# Antibody Fv substitutions against translation initiation factor IF-1 1

The target is translation initiation factor IF-1 1: MSKEDMIELEGVVIEMLPESRFRVRLDNNMEILAYGSGKMKMHRIRVLLGDRVTVEMSPYDLTKGRINFRHPTANPGAGPRPSHHHRR

The starting Fv, with each chain numbered sequentially: VH: QVQLVQSGAEVKKPGASVKVSCKASGYNIEYYNVHWVRQAPGQGLEWMGRISPLGNVVKYAPRLQDRVTMTRDTSTSTVYMELSSLRSEDTAVYYCARQAKLSMGYWGQGTTVTVSS VL: DVVMTQSPLSLPVTLGQPASISCKSSQSLDHDSGKILLNWFQQRPGQSPRRLIYWASKRASGVPDRFSGSGSGTDFTLKISRVEAEDVGVYYCMQNYYFPGTFGQGTRLEIK

Modelled complex:
């Protein structure tokens, strides 16, 4: 099976938990338990509170996911539009 | 199987608006970002923006941010891109694409928009 | 914006011979964030783009193994080990790490 069909959602880390687990508020307003990918753990890639991440999830368990990517802070204009459809 | 079927070709005058639809099937629109990309005749690809599954997070290319609006309707599994204040330079084929692996994995067939006097 | 520069812009090739397309980014795509967000797309005449390569080196589903991607930092390469007639088209690299996502200007591959 191609992993290209896994659920893939962006969100923000809202809580750090033991054993490389994180609580993530997804852009669909779900809160899920996320864990770091094996590559991230092996390379000591640190996910921190407030980081924007992409989570990969099985369609058979919508309460858990794997953090596949930590979005860079060097992309500061990537927020939602303000109430007048302009960036903050 | 993932399919993205876009609305038909449009001819518009300068100053008008166009709204292109992208109807998704074979997946749940609530679980993936959708990107929009355009291509002027004989030119390369230009990323226009992306919309989150609920439409609550939208990122627009800065060149277009004052004129582009992306929306969605979950009940019809359809994503929309609207471009206002059209100019002749907006003549292009407009593509929607579903995100996969943090980029455009599945593409619609394209919608030709022609802006002429 | 990050500028993606492709070379060559026009690439005439003989059937059965290898082809190589270079893509250079104006900023490094190497980061401690996970994957290298460098993609390659193929656009055959009259068709929508199709993704060939994601994460710099991963072949997308259904893409023949004669296509390969490599590179890191600012320098990336798409290779076709043996060009076939169906490979005619325009090839684009694209980065999606820095906002906004940006494409190279395209490389037109033709059979000579």
């Amino acid at each position: 099976m191609s992993k290209e069909d896994m659920i893939e959602l962006e969100g923000v880390v809202i809580e750090m938990l033991p054993e490389s687990r994180f609580r993530v508020r997804l852009d669909n307003n779900m809160e899920i338990l996320a864990y770091g990918s094996g590559k991230m753990k092996m390379h000591r890639i640190r996910v921190l509170l407030g980081d924007r991440v992409t989570v990969e999830m099985s369609p058979y368990d919508l309460t858990k996911g794997r953090i596949n990517f930590r979005h860079p802070t060097a992309n500061p204009g990537a927020g939602p539009r303000p109430s007048h459809h302009h960036r903050r | 199987q993932v399919q993205l079927v876009q609305s038909g070709a449009e001819v518009k005058k300068p100053g008008a608006s166009v709204k292109v639809s992208c109807k998704a099937s074979g997946y749940n629109i609530e679980y993936y970002n959708v990107h929009w990309v355009r291509q002027a005749p004989g030119q390369g690809l230009e990323w226009m923006g992306r919309i989150s599954p609920l439409g609550n997070v939208v990122k627009y290319a800065p060149r277009l941010q004052d004129r582009v609006t992306m929306t969605r309707d979950t009940s019809t599994s359809t994503v929309y891109m609207e471009l206002s204040s059209l100019r002749s330079e907006d003549t292009a084929v407009y593509y929607c694409a579903r995100q996969a692996k943090l980029s455009m994995g599945y593409w619609g067939q394209g919608t030709t928009v022609t802006v002429s006097s | 914006d990050v500028v993606m520069t492709q070379s060559p812009l026009s690439l005439p090739v003989t059937l059965g011979q290898p082809a190589s397309i270079s893509c250079k980014s104006s900023q490094s795509l190497d980061h401690d964030s996970g994957k290298i967000l460098l993609n390659w797309f193929q656009q055959r005449p009259g068709q929508s783009p199709r993704r060939l390569i994601y994460w710099a080196s991963k072949r997308a589903s259904g893409v023949p193994d004669r296509f390969s991607g490599s590179g890191s930092g600012t320098d990336f390469t798409l290779k076709i080990s043996r060009v076939e007639a169906e490979d005619v088209g325009v090839y684009y690299c694209m980065q999606n790490y820095y906002f906004p996502g940006t494409f190279g200007q395209g490389t037109r591959l033709e059979i000579k």

Every structure and binding outcome here is a computed prediction, with no experimental measurement behind it.

## Step 1: light S61R

Light S61, in CDR-L2, hydrogen-bonds through its backbone to target E4. When S61R is applied, contact with the target should strengthen.

The arginine keeps that bond, rests against target S2 and forms a salt bridge with target D5. A long, positive side chain probably suits this acidic stretch. Elsewhere, light Y54 meets target E4 and light F99 leaves target N75. This variant becomes the parent, the design on which further substitutions are made.

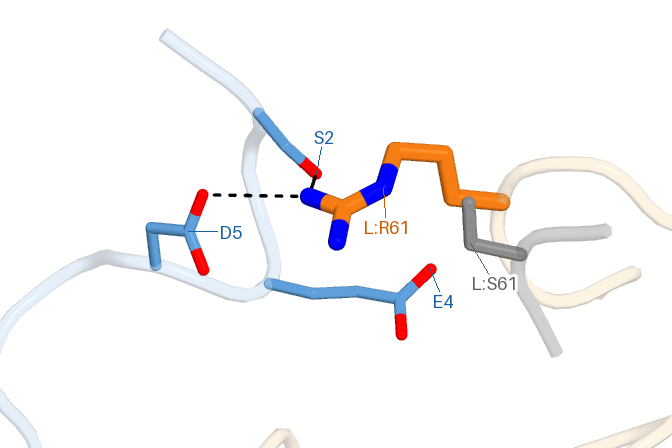
Light S61R beside target S2, E4 and D5, with the old side chain gray, the new one orange and target residues blue. Throughout, dashed lines are the polar contacts of just the one model drawn; the text counts only contacts that most of the models share.

## Step 2: heavy K101L / light H31N

Heavy K101, in CDR-H3, lies against target K3 and E4, hydrogen-bonds to K3 and E8, and pairs with E56. Light H31 has no stable contact. If we introduce K101L/H31N, what we expect to see is tighter binding.

The leucine keeps the packing and the backbone bond to target E8, giving up the K3 bond and E56 salt bridge. Light N31 reaches target F69, and heavy S52, L54 and L102 gain packing. A charge at heavy 101 seems dispensable, though neither substitution can be credited alone. Both enter the parent.

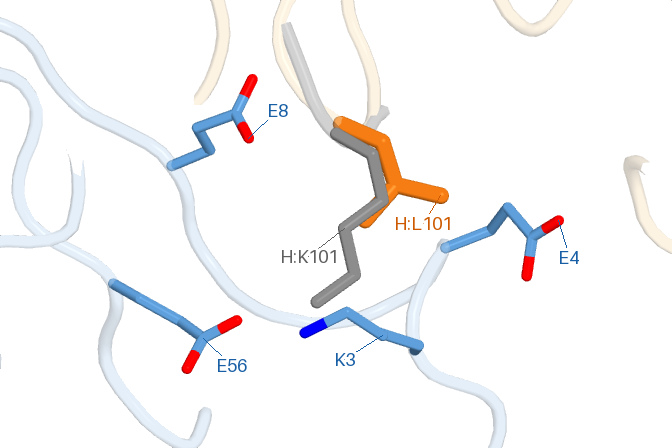
Heavy K101L with target K3, E4, E8 and E56.

## Step 3: heavy Y31L/L102S

Heavy Y31 touches target I7, while heavy L102 sits against target E8, T54 and F69. The Y31L/L102S variant's predicted affinity decreases, so the parent stands.

Heavy L31 still touches target I7. The serine keeps the backbone bond to target E8 and adds a side-chain bond, but loses the leucine's packing. Uncovering target T54 and F69 is a plausible cost, although Y31L may contribute.

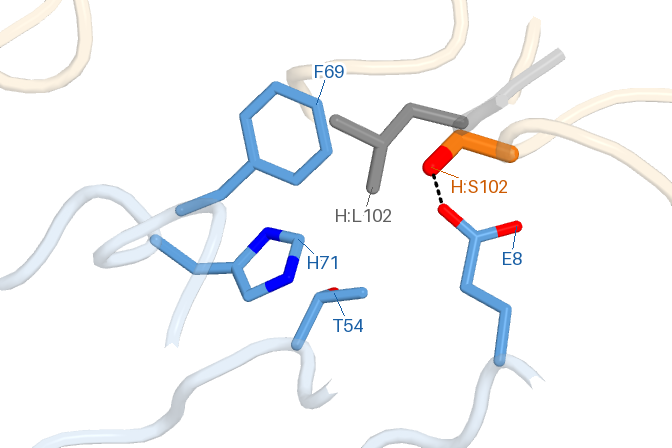
Heavy L102S with target E8, T54, F69 and H71.

## Step 4: heavy N33Y

Heavy N33, in CDR-H1, only grazes target E10. N33Y, when placed in the parent, favorably shifts predicted binding.

The binding pose adjusts, and the tyrosine lies across target L9 and E10, hydrogen-bonding to the E10 backbone and to D27. Heavy Y31 gains target L62, while heavy Y32 loses target M6. The ring probably fills space that asparagine leaves open, with the reach to find polar partners too. N33Y is carried forward.

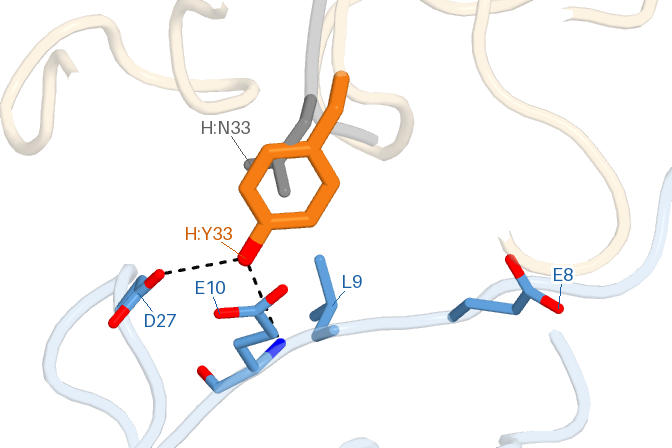
Heavy N33Y with target E8, L9, E10 and D27.

## Step 5: light S33W

Light S33, in CDR-L1, touches target F69 and hydrogen-bonds to the target R70 backbone. When S33W is applied, binding should persist essentially unchanged.

The tryptophan spreads over target M40, I45 and I67 through R70, but the hydrogen bond disappears. The added packing may only repay that loss. The parent keeps serine.

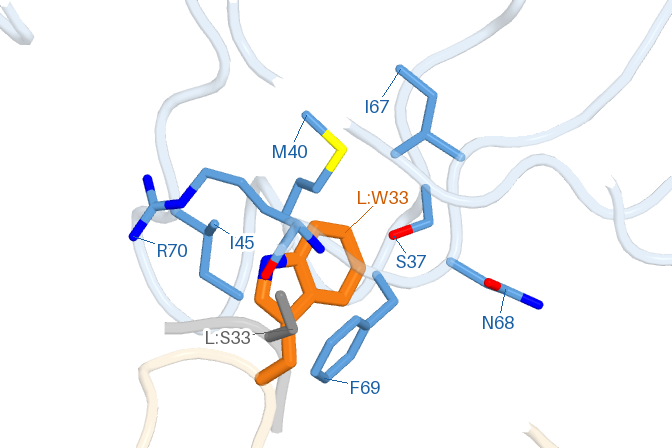
Light S33W with target M40, I45, I67, N68, F69 and R70.

## Step 6: heavy R98Y / light L37I

In the parent, heavy R98 of CDR-H3 bonds to the target E4 backbone and forms a salt bridge with target D5. Light L37 touches target F69. If we introduce R98Y/L37I, we expect looser binding.

The isoleucine still meets target F69, but the tyrosine finds no lasting partner, and heavy Y32 also loses target D5. Removing a positive charge from this acidic patch is the likelier cause, though it is not isolated. Neither substitution is kept.

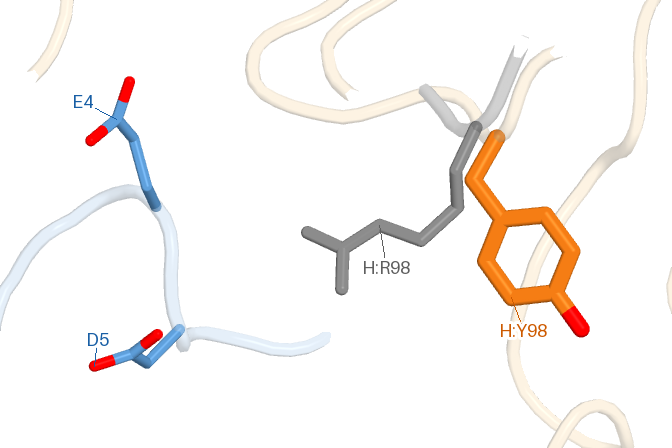
Heavy R98Y with target E4 and D5.

## Step 7: heavy K59Y

Heavy K59, in CDR-H2, sits near another positive residue, target R52. The K59Y variant's computed affinity is roughly maintained.

The tyrosine removes the like-charge pairing, hydrogen-bonds to target R52 and touches target P80. These contacts look helpful and do not explain the lack of gain. The parent retains lysine.

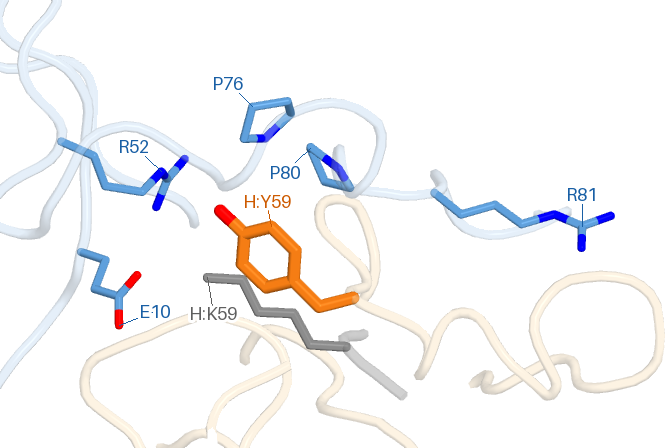
Heavy K59Y with target E10, R52, P76, P80 and R81.

## Step 8: heavy Y32I / light D32Y

Heavy Y32 rests on target D5 and bonds to its backbone. Light D32 touches target I45 and forms a salt bridge with target R70. Placed in the parent, Y32I/D32Y unfavorably shifts modelled binding.

The isoleucine makes no consistent contact, and the new tyrosine keeps only target I45. The Fv moves, and heavy R98 and Y106 lose their bonds to target D5. Polar contacts fail on both chains, so either substitution could be responsible. Both are dropped.

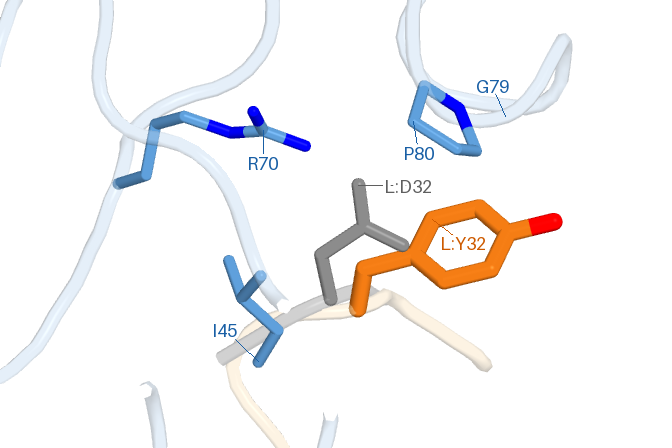
Light D32Y with target I45, R70, G79 and P80.

## Step 9: heavy Y33S

Heavy Y33 engages target L9, E10 and D27. When Y33S is applied, contact with the target should weaken.

Serine, like the original asparagine, merely brushes target E10. The pose changes, and heavy N56 loses its bond to the target D27 backbone. A hydroxyl apparently achieves little here without the ring's bulk and reach. Tyrosine stays.

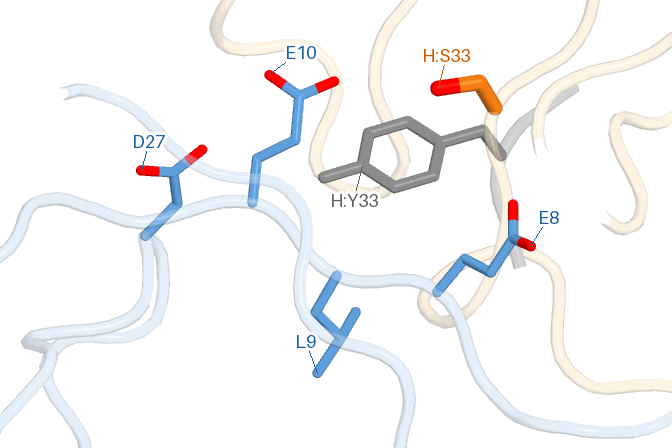
Heavy Y33S with target E8, L9, E10 and D27.

## Step 10: light Y97W

Light Y97, in CDR-L3, lies against target F69 and P72. If we introduce Y97W, the prediction is looser binding.

The tryptophan touches the same residues, but the Fv settles differently: light N31 leaves target F69 and light Y98 leaves target P72, while light D32 and R61 gain contacts. The larger ring may disturb the fit of its neighbours. The parent is unchanged.

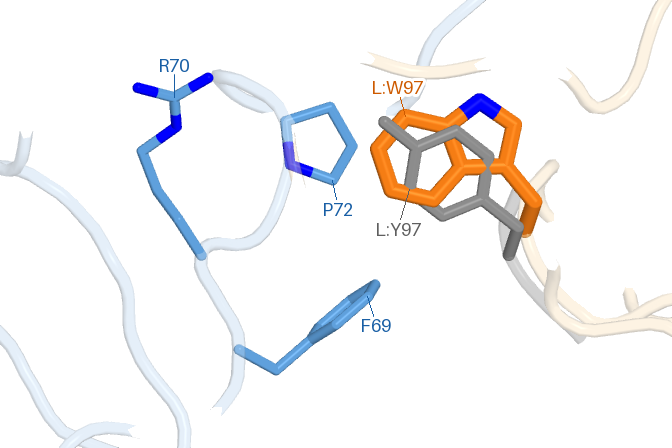
Light Y97W with target F69, R70 and P72.

## Step 11: heavy Y31H

Heavy Y31, in CDR-H1, contacts target I7 and L62. The Y31H variant's predicted affinity stays about level.

Histidine keeps target I7 and gives up L62, suggesting that the latter contact adds little. Leucine also keeps I7 in step 3, which points tentatively to heavy L102S as that pair's problem. Y31H is not adopted.

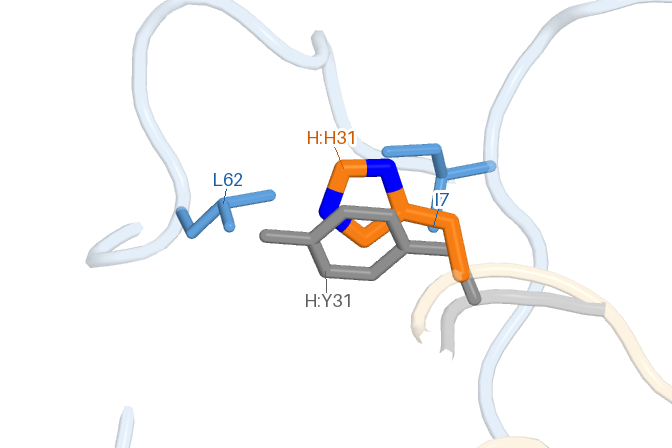
Heavy Y31H with target I7 and L62.

## Step 12: light N31I/Y97W

Light N31 and Y97 both touch target F69, and the tyrosine also meets target P72. N31I/Y97W, when placed in the parent, shifts computed binding unfavorably.

The isoleucine has no settled contact. The tryptophan keeps its partners, but light Y98 again loses target P72. Since Y97W alone is predicted to weaken binding, we learn only that N31I does not rescue it. Neither is retained.

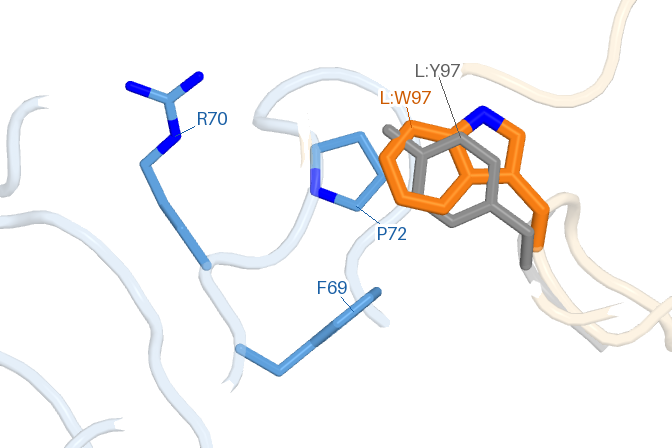
Light Y97W with target F69, R70 and P72.

## Step 13: light L37G

Light L37, in CDR-L1, rests against target F69. When L37G is applied, the hold on the target is expected to weaken.

Glycine has no side chain to reach the ring. Light N31 also loses target F69, and light S33 loses its bond to the target R70 backbone. The leucine probably supports the loop as well as supplying nonpolar contact, and it remains in the parent.

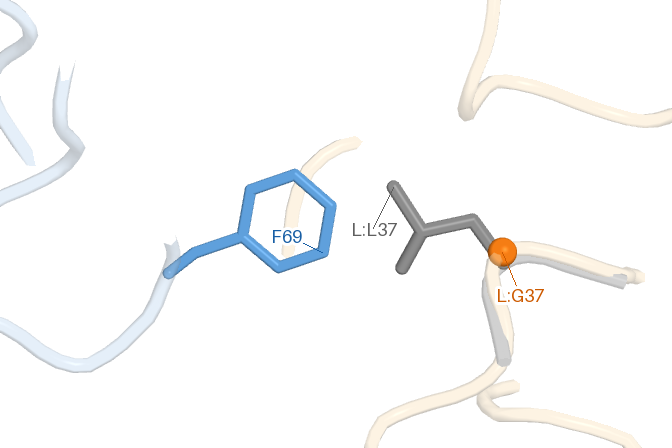
Light L37G with target F69.

## Step 14: heavy L102M

Heavy L102 packs against target E8, T54 and F69, with a backbone bond to E8. If we introduce L102M, we expect to see steady binding.

Methionine loses the target E8 contacts but still covers T54 and F69. Serine in step 3 keeps bonds to E8 without that coverage, so nonpolar packing looks like this position's main contribution. The parent keeps leucine.

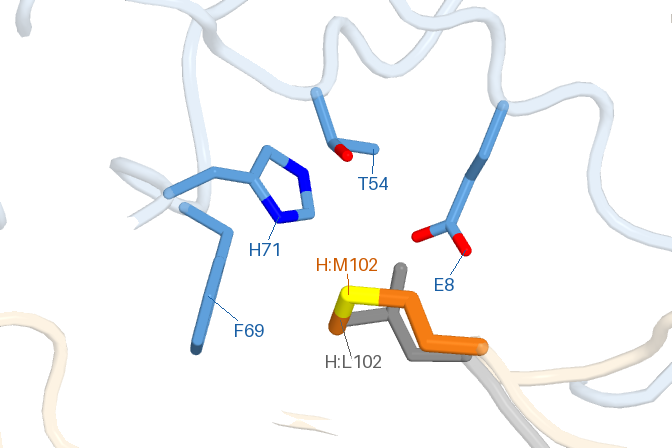
Heavy L102M with target E8, T54, F69 and H71.

## Step 15: heavy L101Y / light Y97I

Heavy L101 lies on target K3 and E4 and bonds through its backbone to target E8. Light Y97 covers target F69 and P72. The L101Y/Y97I variant's modelled affinity decreases.

Both positions keep their contacts, and the new tyrosine adds hydrogen bonds to the target K3 and E4 backbone. The contacts neither explain the decline nor show which substitution causes it. The pair is set aside.

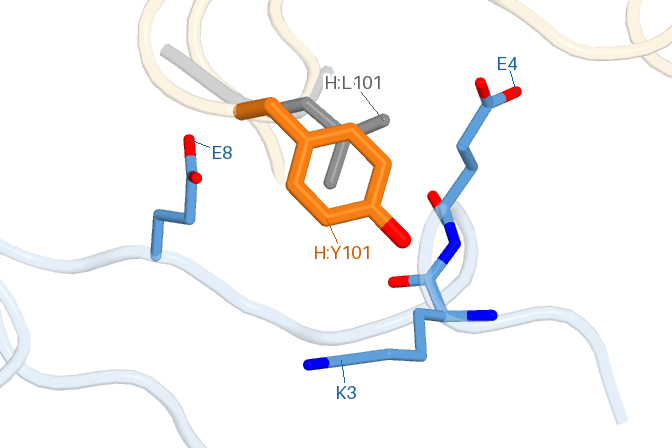
Heavy L101Y with target K3, E4 and E8.

## Heavy N33Y/K101L with light H31N/S61R

The best design overall carries these substitutions: VH: QVQLVQSGAEVKKPGASVKVSCKASGYNIEYYYVHWVRQAPGQGLEWMGRISPLGNVVKYAPRLQDRVTMTRDTSTSTVYMELSSLRSEDTAVYYCARQALLSMGYWGQGTTVTVSS VL: DVVMTQSPLSLPVTLGQPASISCKSSQSLDNDSGKILLNWFQQRPGQSPRRLIYWASKRARGVPDRFSGSGSGTDFTLKISRVEAEDVGVYYCMQNYYFPGTFGQGTRLEIK

It is predicted to bind far better than the starting Fv, and its interface is modelled with confidence.

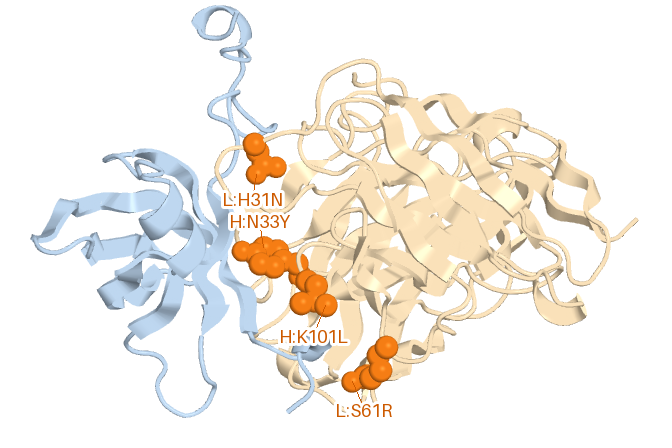
The whole final complex, with the target pale blue, the binder pale orange and the side chains that differ from the start as orange spheres.

## What this target wants from a binder

Around target E4 and D5, the predictions favor positive charge and hydrogen-bond donors: arginine at light 61 and heavy 98, supported by light R51 and heavy Y32 and Y106. Of these, only light 61 is tested alone. Nearby heavy 101 can be leucine, at least alongside light N31.

At target L9, E10 and D27, they favor tyrosine at heavy 33, which both packs and hydrogen-bonds where small polar residues fall short.

Around target F69, they favor a close nonpolar fit: leucine or methionine at heavy 102, leucine at light 37 and tyrosine at light 97, with light D32 paired to target R70.

The predictions argue against shrinking heavy 33, removing the light 37 side chain or putting tryptophan at light 97. Paired substitutions also caution against serine at heavy 102 and against breaking the polar contacts to target D5 and R70. Heavy Y31H, heavy K59Y and light S33W are tolerated without gain, so extra contacts alone are no reason to expect tighter binding.